User: The target is a CRM domain-containing protein from Thermofilaceae.

Target sequence: MRGGSRLRKLLRLPQGFITARTTSQTMSSSVFQRKDVPVVNVGKKGLDEGVIEEINNILESRGIVKVKLLKNFRETYGLSPEEVAVIISQRLGAEILGVRGFVIAFRKRRAA

Starting antibody Fv, numbered sequentially along each chain: VH: EVQLLESGGGLVQPGGSLRLSCAASGFTFNNRIVMWVRQAPGKGLEWVSGILTSVENTVYADSVKGRFTISRDNSKNTLYLQMNSLRAEDTAVYYCAYKVIDIFDYSIKVIWGQGTMVTVSS VL: DIQMTQSPSTLSASVGDRVTITCRASQSIDAALAWYQQKPGKAPKLLIYKASSLASGVPSRFSGSGSGTEFTLTISSLQPDDFATYYCQQSYSKITFGQGTKVEIK

The two are predicted to dock like this:
């Protein structure tokens, strides 16, 4: 796993000199390699109020979260990661950073 | 009322290019699952491309990868399909589609446009 | 890409018949399967999502079942409005449609 070392090097780039488009694209791609981003696992209980509240609390306190869809969730609910991303984004007003496999990354929505 | 309207179809020679548009009314494309699906005359449905959640989640069928580019312009509320290096087998009616997901019961609706015809012929 | 294979390709049936269409995936897609109905000259209409959930406004004579690699669409008592072509569609990885099943009047 090279993500930790490479991620730290990316985070040390002079952020003020990167264009807005490049910076946003880099942050979105690198989130899946970062080990310091909290992960919420979603199992057979699905997207119940407890899980939604946990995701929200992490977004409010840390600004960023990964949501991992466990096998028993996928077998039980038949929702794609992209569909779950839309559900969570709309429930919480969160920005979707991306989807990699069965992991979805969210960021706290920024003021326009 | 949600509506999708495709445009930009027509007759084009092999190797040519064409840009399809899908104008949306009644909703915005931001953070939505949107796609292009085509159907050759007398044939089945074939998914072409989609933007599944974000700009980084653009995906393509192998048959069009490297030749077609999906994009959207949120200020115009319009989905695009840029088609390059067109071949006879790209001849089809092209539909745009949008998936609506209820955030509480997870029920799904899919909104389709009426389609626009693309003919690739010598 | 995940291949979706429908059978039969064409099915002749009478009003009142029980109709079953099968769809097989080349790998497990869990329950990420939808069924669409299409009539000539019209866009597809969603019937079933998540393998077995009935879409809004779809008559209860339509039902879906299966998970993993094998799925079925059943019409319990065929009606005149049901003569159409039916497609399964996976959304587990990208999107792939089956080749279609045409349901014709016998």

Model: Every structure and effect described here comes from computational prediction, not from measurement.

User: What does heavy T53L/N57K do?

Model: The modelled interaction gets weaker. In CDR-H2, K57 replaces a hydrogen bond to target E82 with a salt bridge, while position 53 makes no lasting contact either way. The charge pairing looks suitable, but the binder also moves, and neither swap can be blamed alone.

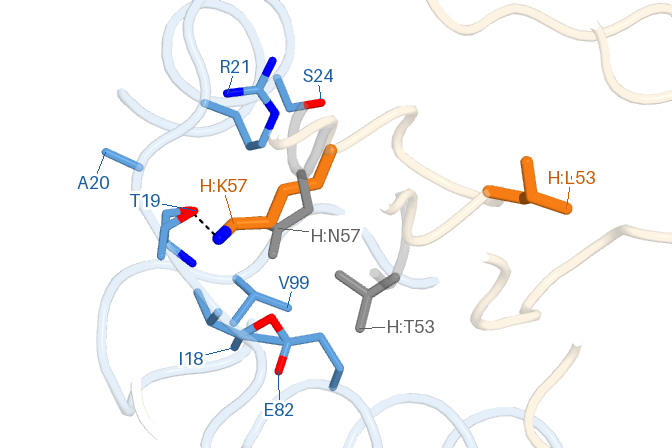
Heavy T53L/N57K near target S24, E82 and V99, with the old binder overlaid on the new pose; old side chains are gray, new ones orange and target residues blue. These views use one predicted model apiece and draw its polar contacts as dashes; the discussion ignores those that don't recur across predictions.

User: And heavy R32Q/Y106I?

Model: This variant is predicted to bind far worse. Y106 in CDR-H3 lies against target L47, L79 and I87; isoleucine loses L47, and the binder repositions. Position 32 only grazes target Q90 before and after. The hydrophobic patch may need a ring's reach, though removing the arginine could also matter.

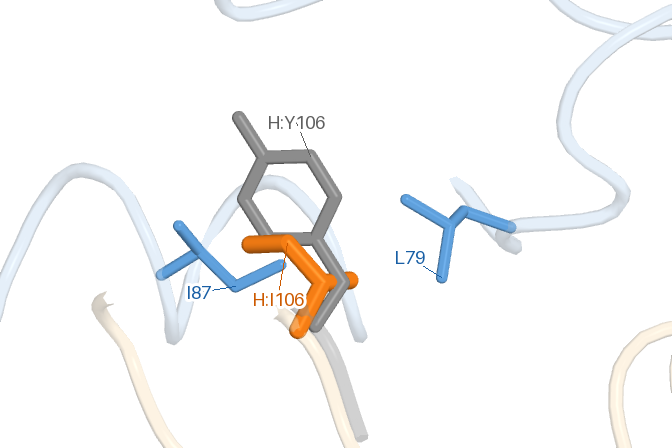
Heavy Y106I with target L79 and I87, the old binder overlaid on the new pose.

User: What about heavy S54I?

Model: The modelled interaction weakens. Isoleucine turns a glancing contact with I96, on a target strand, into fuller packing, and heavy N31 gains a backbone hydrogen bond to target Q90. These gains don't explain the decline.

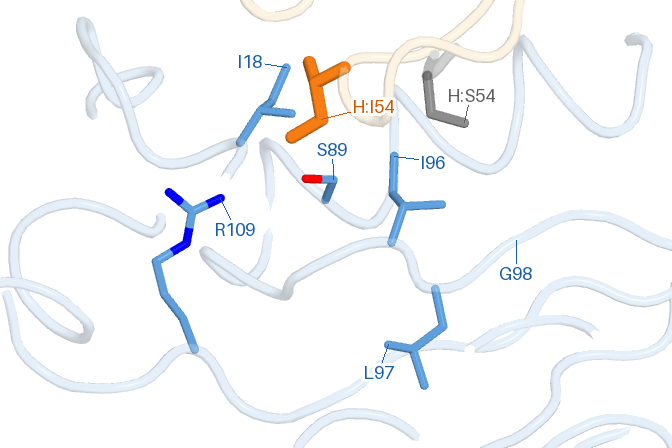
Heavy S54I near target I96, L97 and G98.

User: How does heavy F104Y fare?

Model: Predicted binding stays about the same. Either ring rests against target R91, so the added hydroxyl seems to offer little, although the binder settles differently.

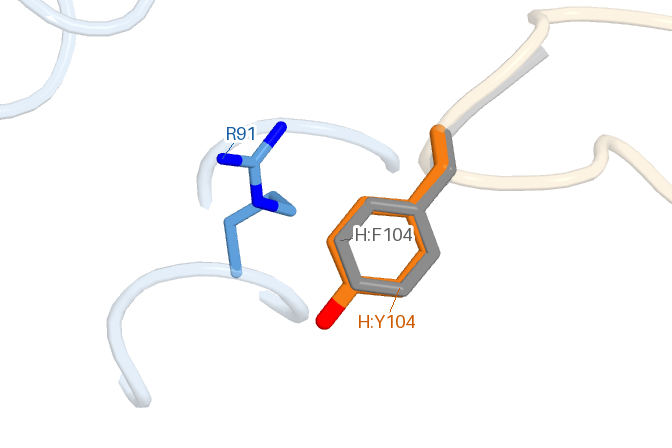
Heavy F104Y beside target R91.

User: And heavy I103P/F104Y?

Model: The modelled interaction gets stronger, making this the working design. P103 keeps isoleucine's contacts with I87, Q90 and R91 on the target helix and adds a backbone hydrogen bond to R91 as the binder adjusts. Y104 stays against R91. Since F104Y alone is neutral, proline probably drives the gain, perhaps by holding CDR-H3 in a suitable shape, though it may depend on the tyrosine.

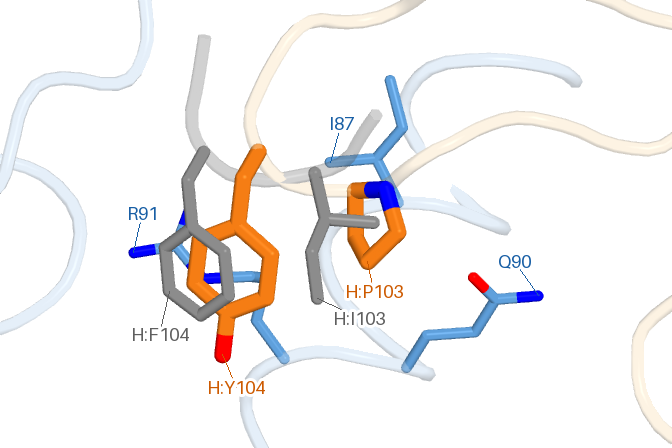
Heavy I103P/F104Y with target I87, Q90 and R91.

User: What happens with heavy Y106F?

Model: It is predicted to bind better and joins the working design. Phenylalanine gives up the hydrogen bond that tyrosine now makes to the backbone of target L47, but still covers L47, L79 and I87. In such nonpolar surroundings, that bond may not repay the cost of stripping water from the hydroxyl.

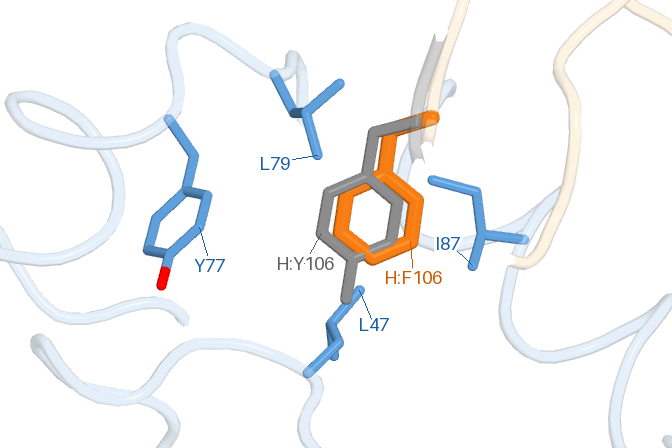
Heavy Y106F among target L47, Y77, L79 and I87.

User: Next, heavy N57L/D102S?

Model: The pair weakens the modelled interaction. N57, which in the working design hydrogen-bonds to target S24, becomes a leucine against target V99. In CDR-H3, S102 brushes target I87, where aspartate had no stable partner. Losing the hydrogen bond could be the cost, but so could a change in the loop.

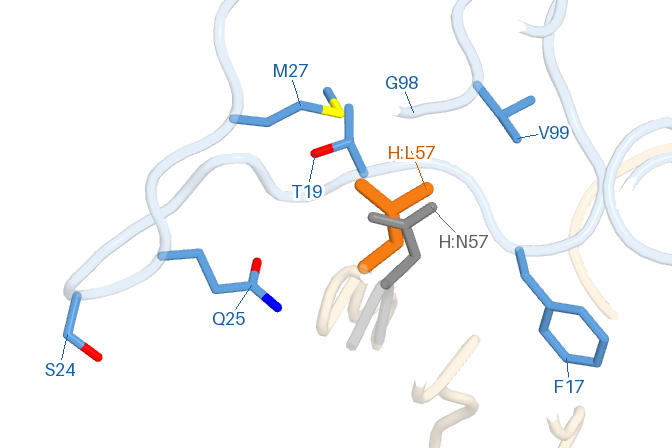
Heavy N57L near target S24 and V99.

User: What about heavy T58F with light D30Y?

Model: There is little change in predicted binding. Light D30 in CDR-L1 forms a salt bridge with target R74 but sits near the like-charged E75. Tyrosine lies against both, so losing an attraction and a repulsion may even out. Heavy F58 drops a faint contact with target A20, and the binder moves.

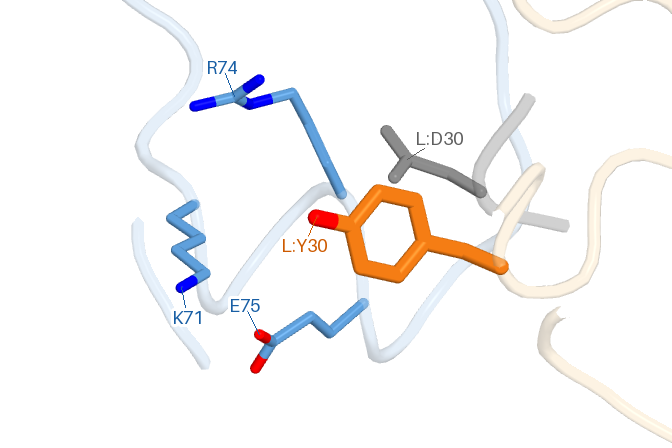
Light D30Y with target K71, R74 and E75.

User: And light S91H?

Model: The modelled interaction holds level. This CDR-L3 serine skims target S80 and E83, whereas histidine hydrogen-bonds to the backbone of target G78. The new bond brings no evident advantage.

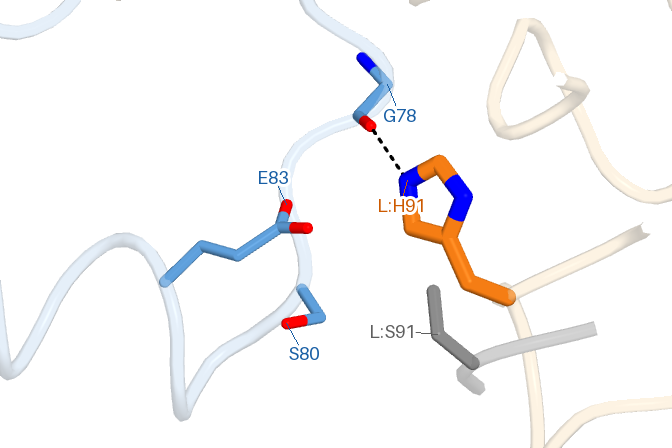
Light S91H near target G78, S80 and E83.

User: What does heavy I101D do?

Model: Predicted binding is far worse. I101 in CDR-H3 sits against E83, V86 and I87 on the target helix. Aspartate would put a negative charge beside E83 and hydrophobic side chains, a likely mismatch. No reliable arrangement emerges for this variant, so its contacts are uncertain.

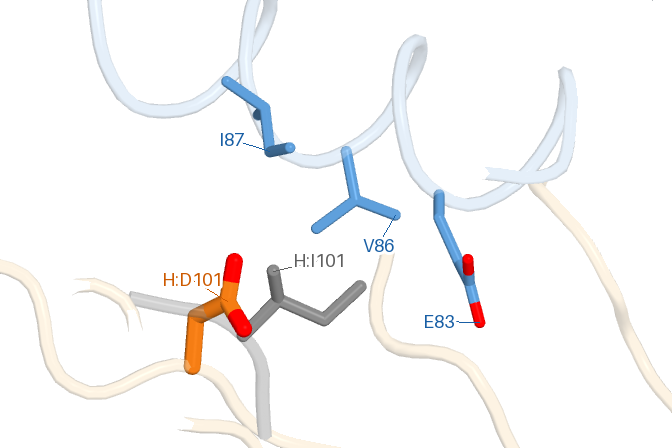
Heavy I101D with target E83, V86 and I87, the variant overlaid on the earlier design's pose.

User: How about heavy N31T?

Model: It is predicted to bind about as well. In CDR-H1, a hydrogen bond to target S89 gives way to light contacts with target V86, S89, Q90 and I96, suggesting that the bond is replaceable.

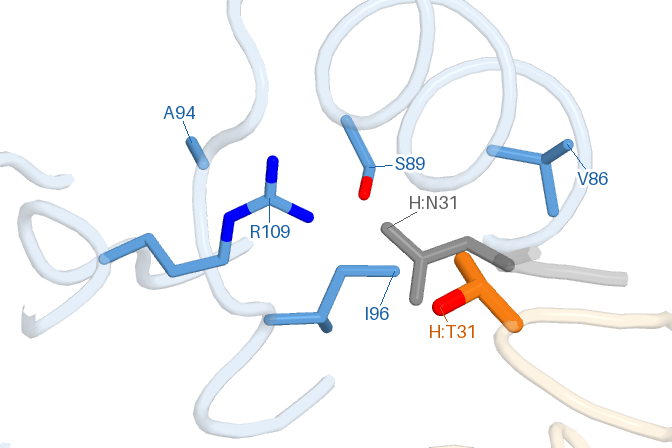
Heavy N31T near target V86, S89 and I96.

User: And heavy N30Q/I33H?

Model: The modelled interaction gets much weaker. I33 in CDR-H1 nestles against target E82, E83 and V86, but histidine holds none of them. As the binder moves, heavy N31 loses target S89, heavy I101 loses target V86, and light Y92 loses target F102. Position 30 has no regular partner either way, so the more polar ring at 33 is the likelier cause.

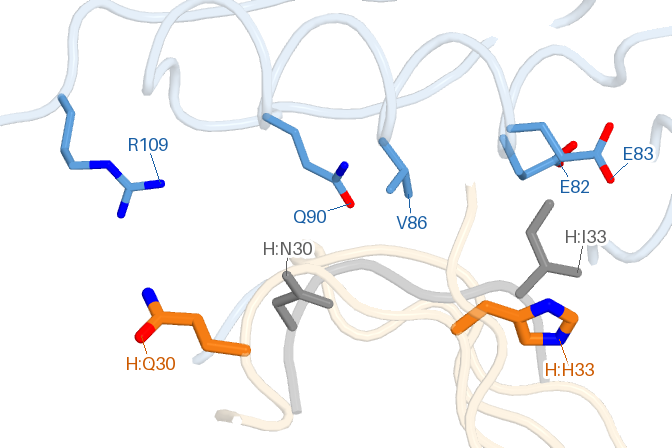
Heavy N30Q/I33H near target E82, E83, V86 and Q90.

User: What about heavy F106V?

Model: This variant is predicted to bind worse. Valine reaches target I87 but not L47 or L79. Heavy I101 also loses target V86, and light K50 loses target L79, while light D30 moves away from the like-charged target E75. As with isoleucine here, hydrophobicity seems insufficient without the size to span the patch.

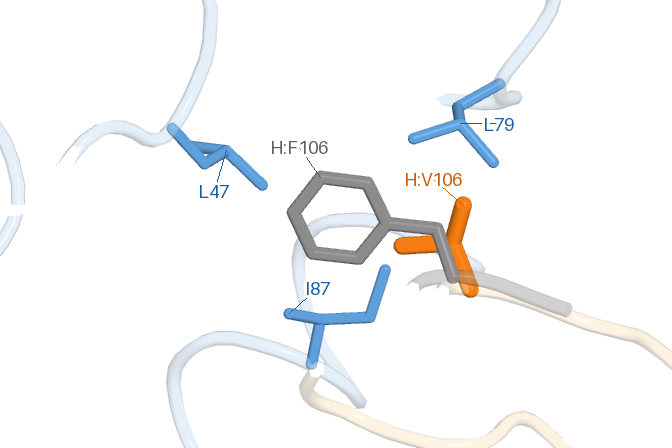
Heavy F106V with target L47, L79 and I87.

User: And heavy N30S?

Model: Predicted binding is essentially unchanged, though the binder shifts. Neither residue keeps a target contact. That tolerance supports, without proving, I33H as the problem in the earlier pair.

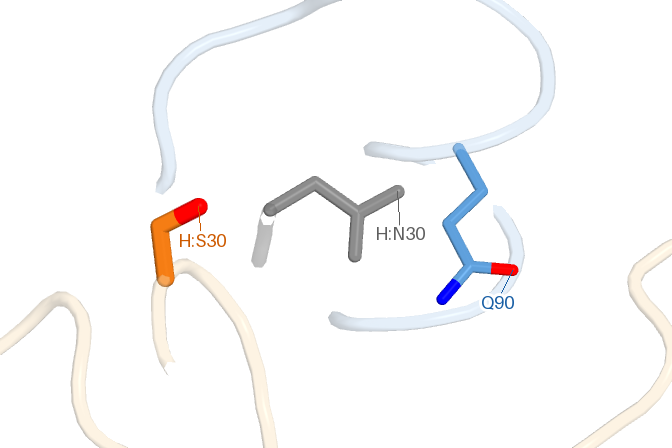
Heavy N30S near target Q90.

User: How does heavy V55F/I101A fare?

Model: The modelled interaction is much weaker. In CDR-H2, valine contacts target I96 and L97, but phenylalanine keeps only L97. A101 retains target I87 while losing E83 and V86. The binder reorients, bringing light K50 against target Y77. A loss at 101 would fit the aspartate result, but either swap may contribute.

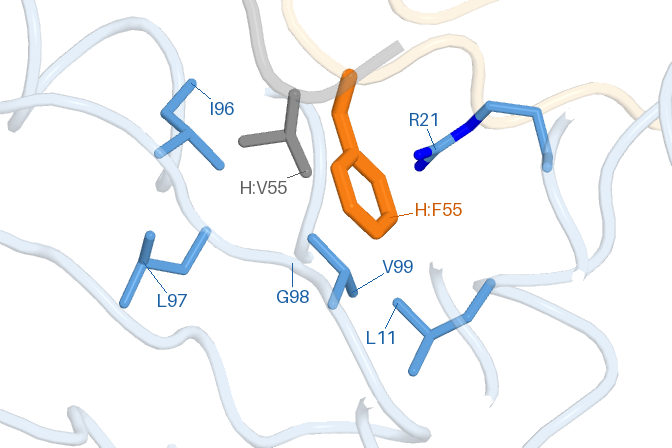
Heavy V55F near target I96, L97, G98 and V99.

User: What about heavy T53A/V55A?

Model: Predicted binding barely moves. A55 lets go of target I96 and L97, while A53 gains contact with target E82. Either the changes offset each other or those strand contacts matter little.

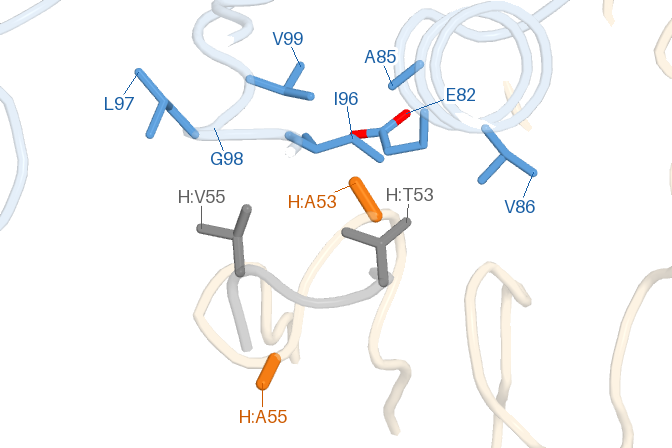
Heavy T53A/V55A near target E82, I96 and L97.

User: And light A32I?

Model: The modelled interaction strengthens, and the swap enters the working design. This CDR-L1 alanine only grazes target G78, whereas isoleucine fits against target loop residues G78, L79, S80 and F102, plausibly filling unused space. The binder also resettles: heavy V55 and E56 meet target M1, and light D30 gains a salt bridge with target K71, which may all contribute.

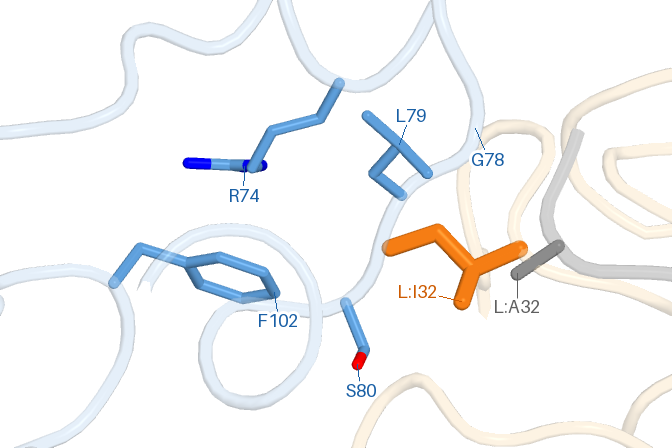
Light A32I with target G78, L79, S80 and F102.

User: Which design is best overall?

Model: The one carrying heavy I103P/F104Y/Y106F and light A32I. It is predicted to bind far better than the start, with a confidently modelled interface.

Its sequence: VH: EVQLLESGGGLVQPGGSLRLSCAASGFTFNNRIVMWVRQAPGKGLEWVSGILTSVENTVYADSVKGRFTISRDNSKNTLYLQMNSLRAEDTAVYYCAYKVIDPYDFSIKVIWGQGTMVTVSS VL: DIQMTQSPSTLSASVGDRVTITCRASQSIDAILAWYQQKPGKAPKLLIYKASSLASGVPSRFSGSGSGTEFTLTISSLQPDDFATYYCQQSYSKITFGQGTKVEIK

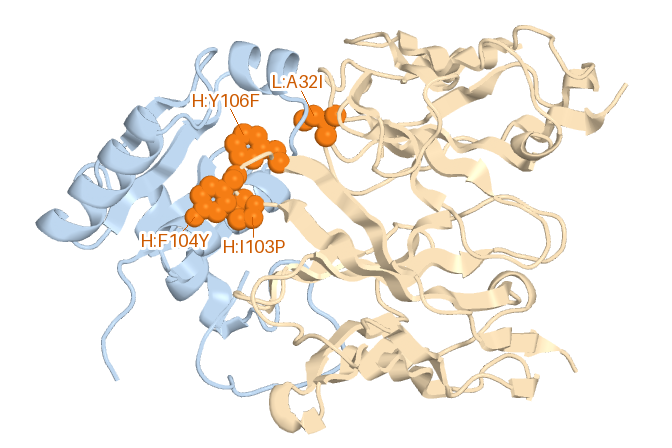
The final complex, with the target pale blue, the binder pale orange and side chains that differ from the start as orange spheres.

User: What does this target want from a binder?

Model: The predictions favor well-fitted nonpolar side chains along the target helix from E82 to R91 and its neighboring loops. They support isoleucines at heavy 33 and 101 around target V86, proline at heavy 103 beside an aromatic 104 at target R91, and phenylalanine at heavy 106 across target L47, L79 and I87. Light 32 benefits from isoleucine against target G78 to S80 and F102. Salt bridges from heavy K99 to target E83 and from light D30 to target K71 and R74 accompany this packing, though their individual value is unestablished.

The predictions disfavor aspartate at heavy 101, valine at heavy 106 and isoleucine at heavy 54. Evidence from paired swaps also cautions against histidine at heavy 33, shrinking heavy 101 and replacing heavy N57. Heavy 30 and 31 and light 91 appear more tolerant, and an extra hydrogen bond or contact does not by itself ensure better predicted binding.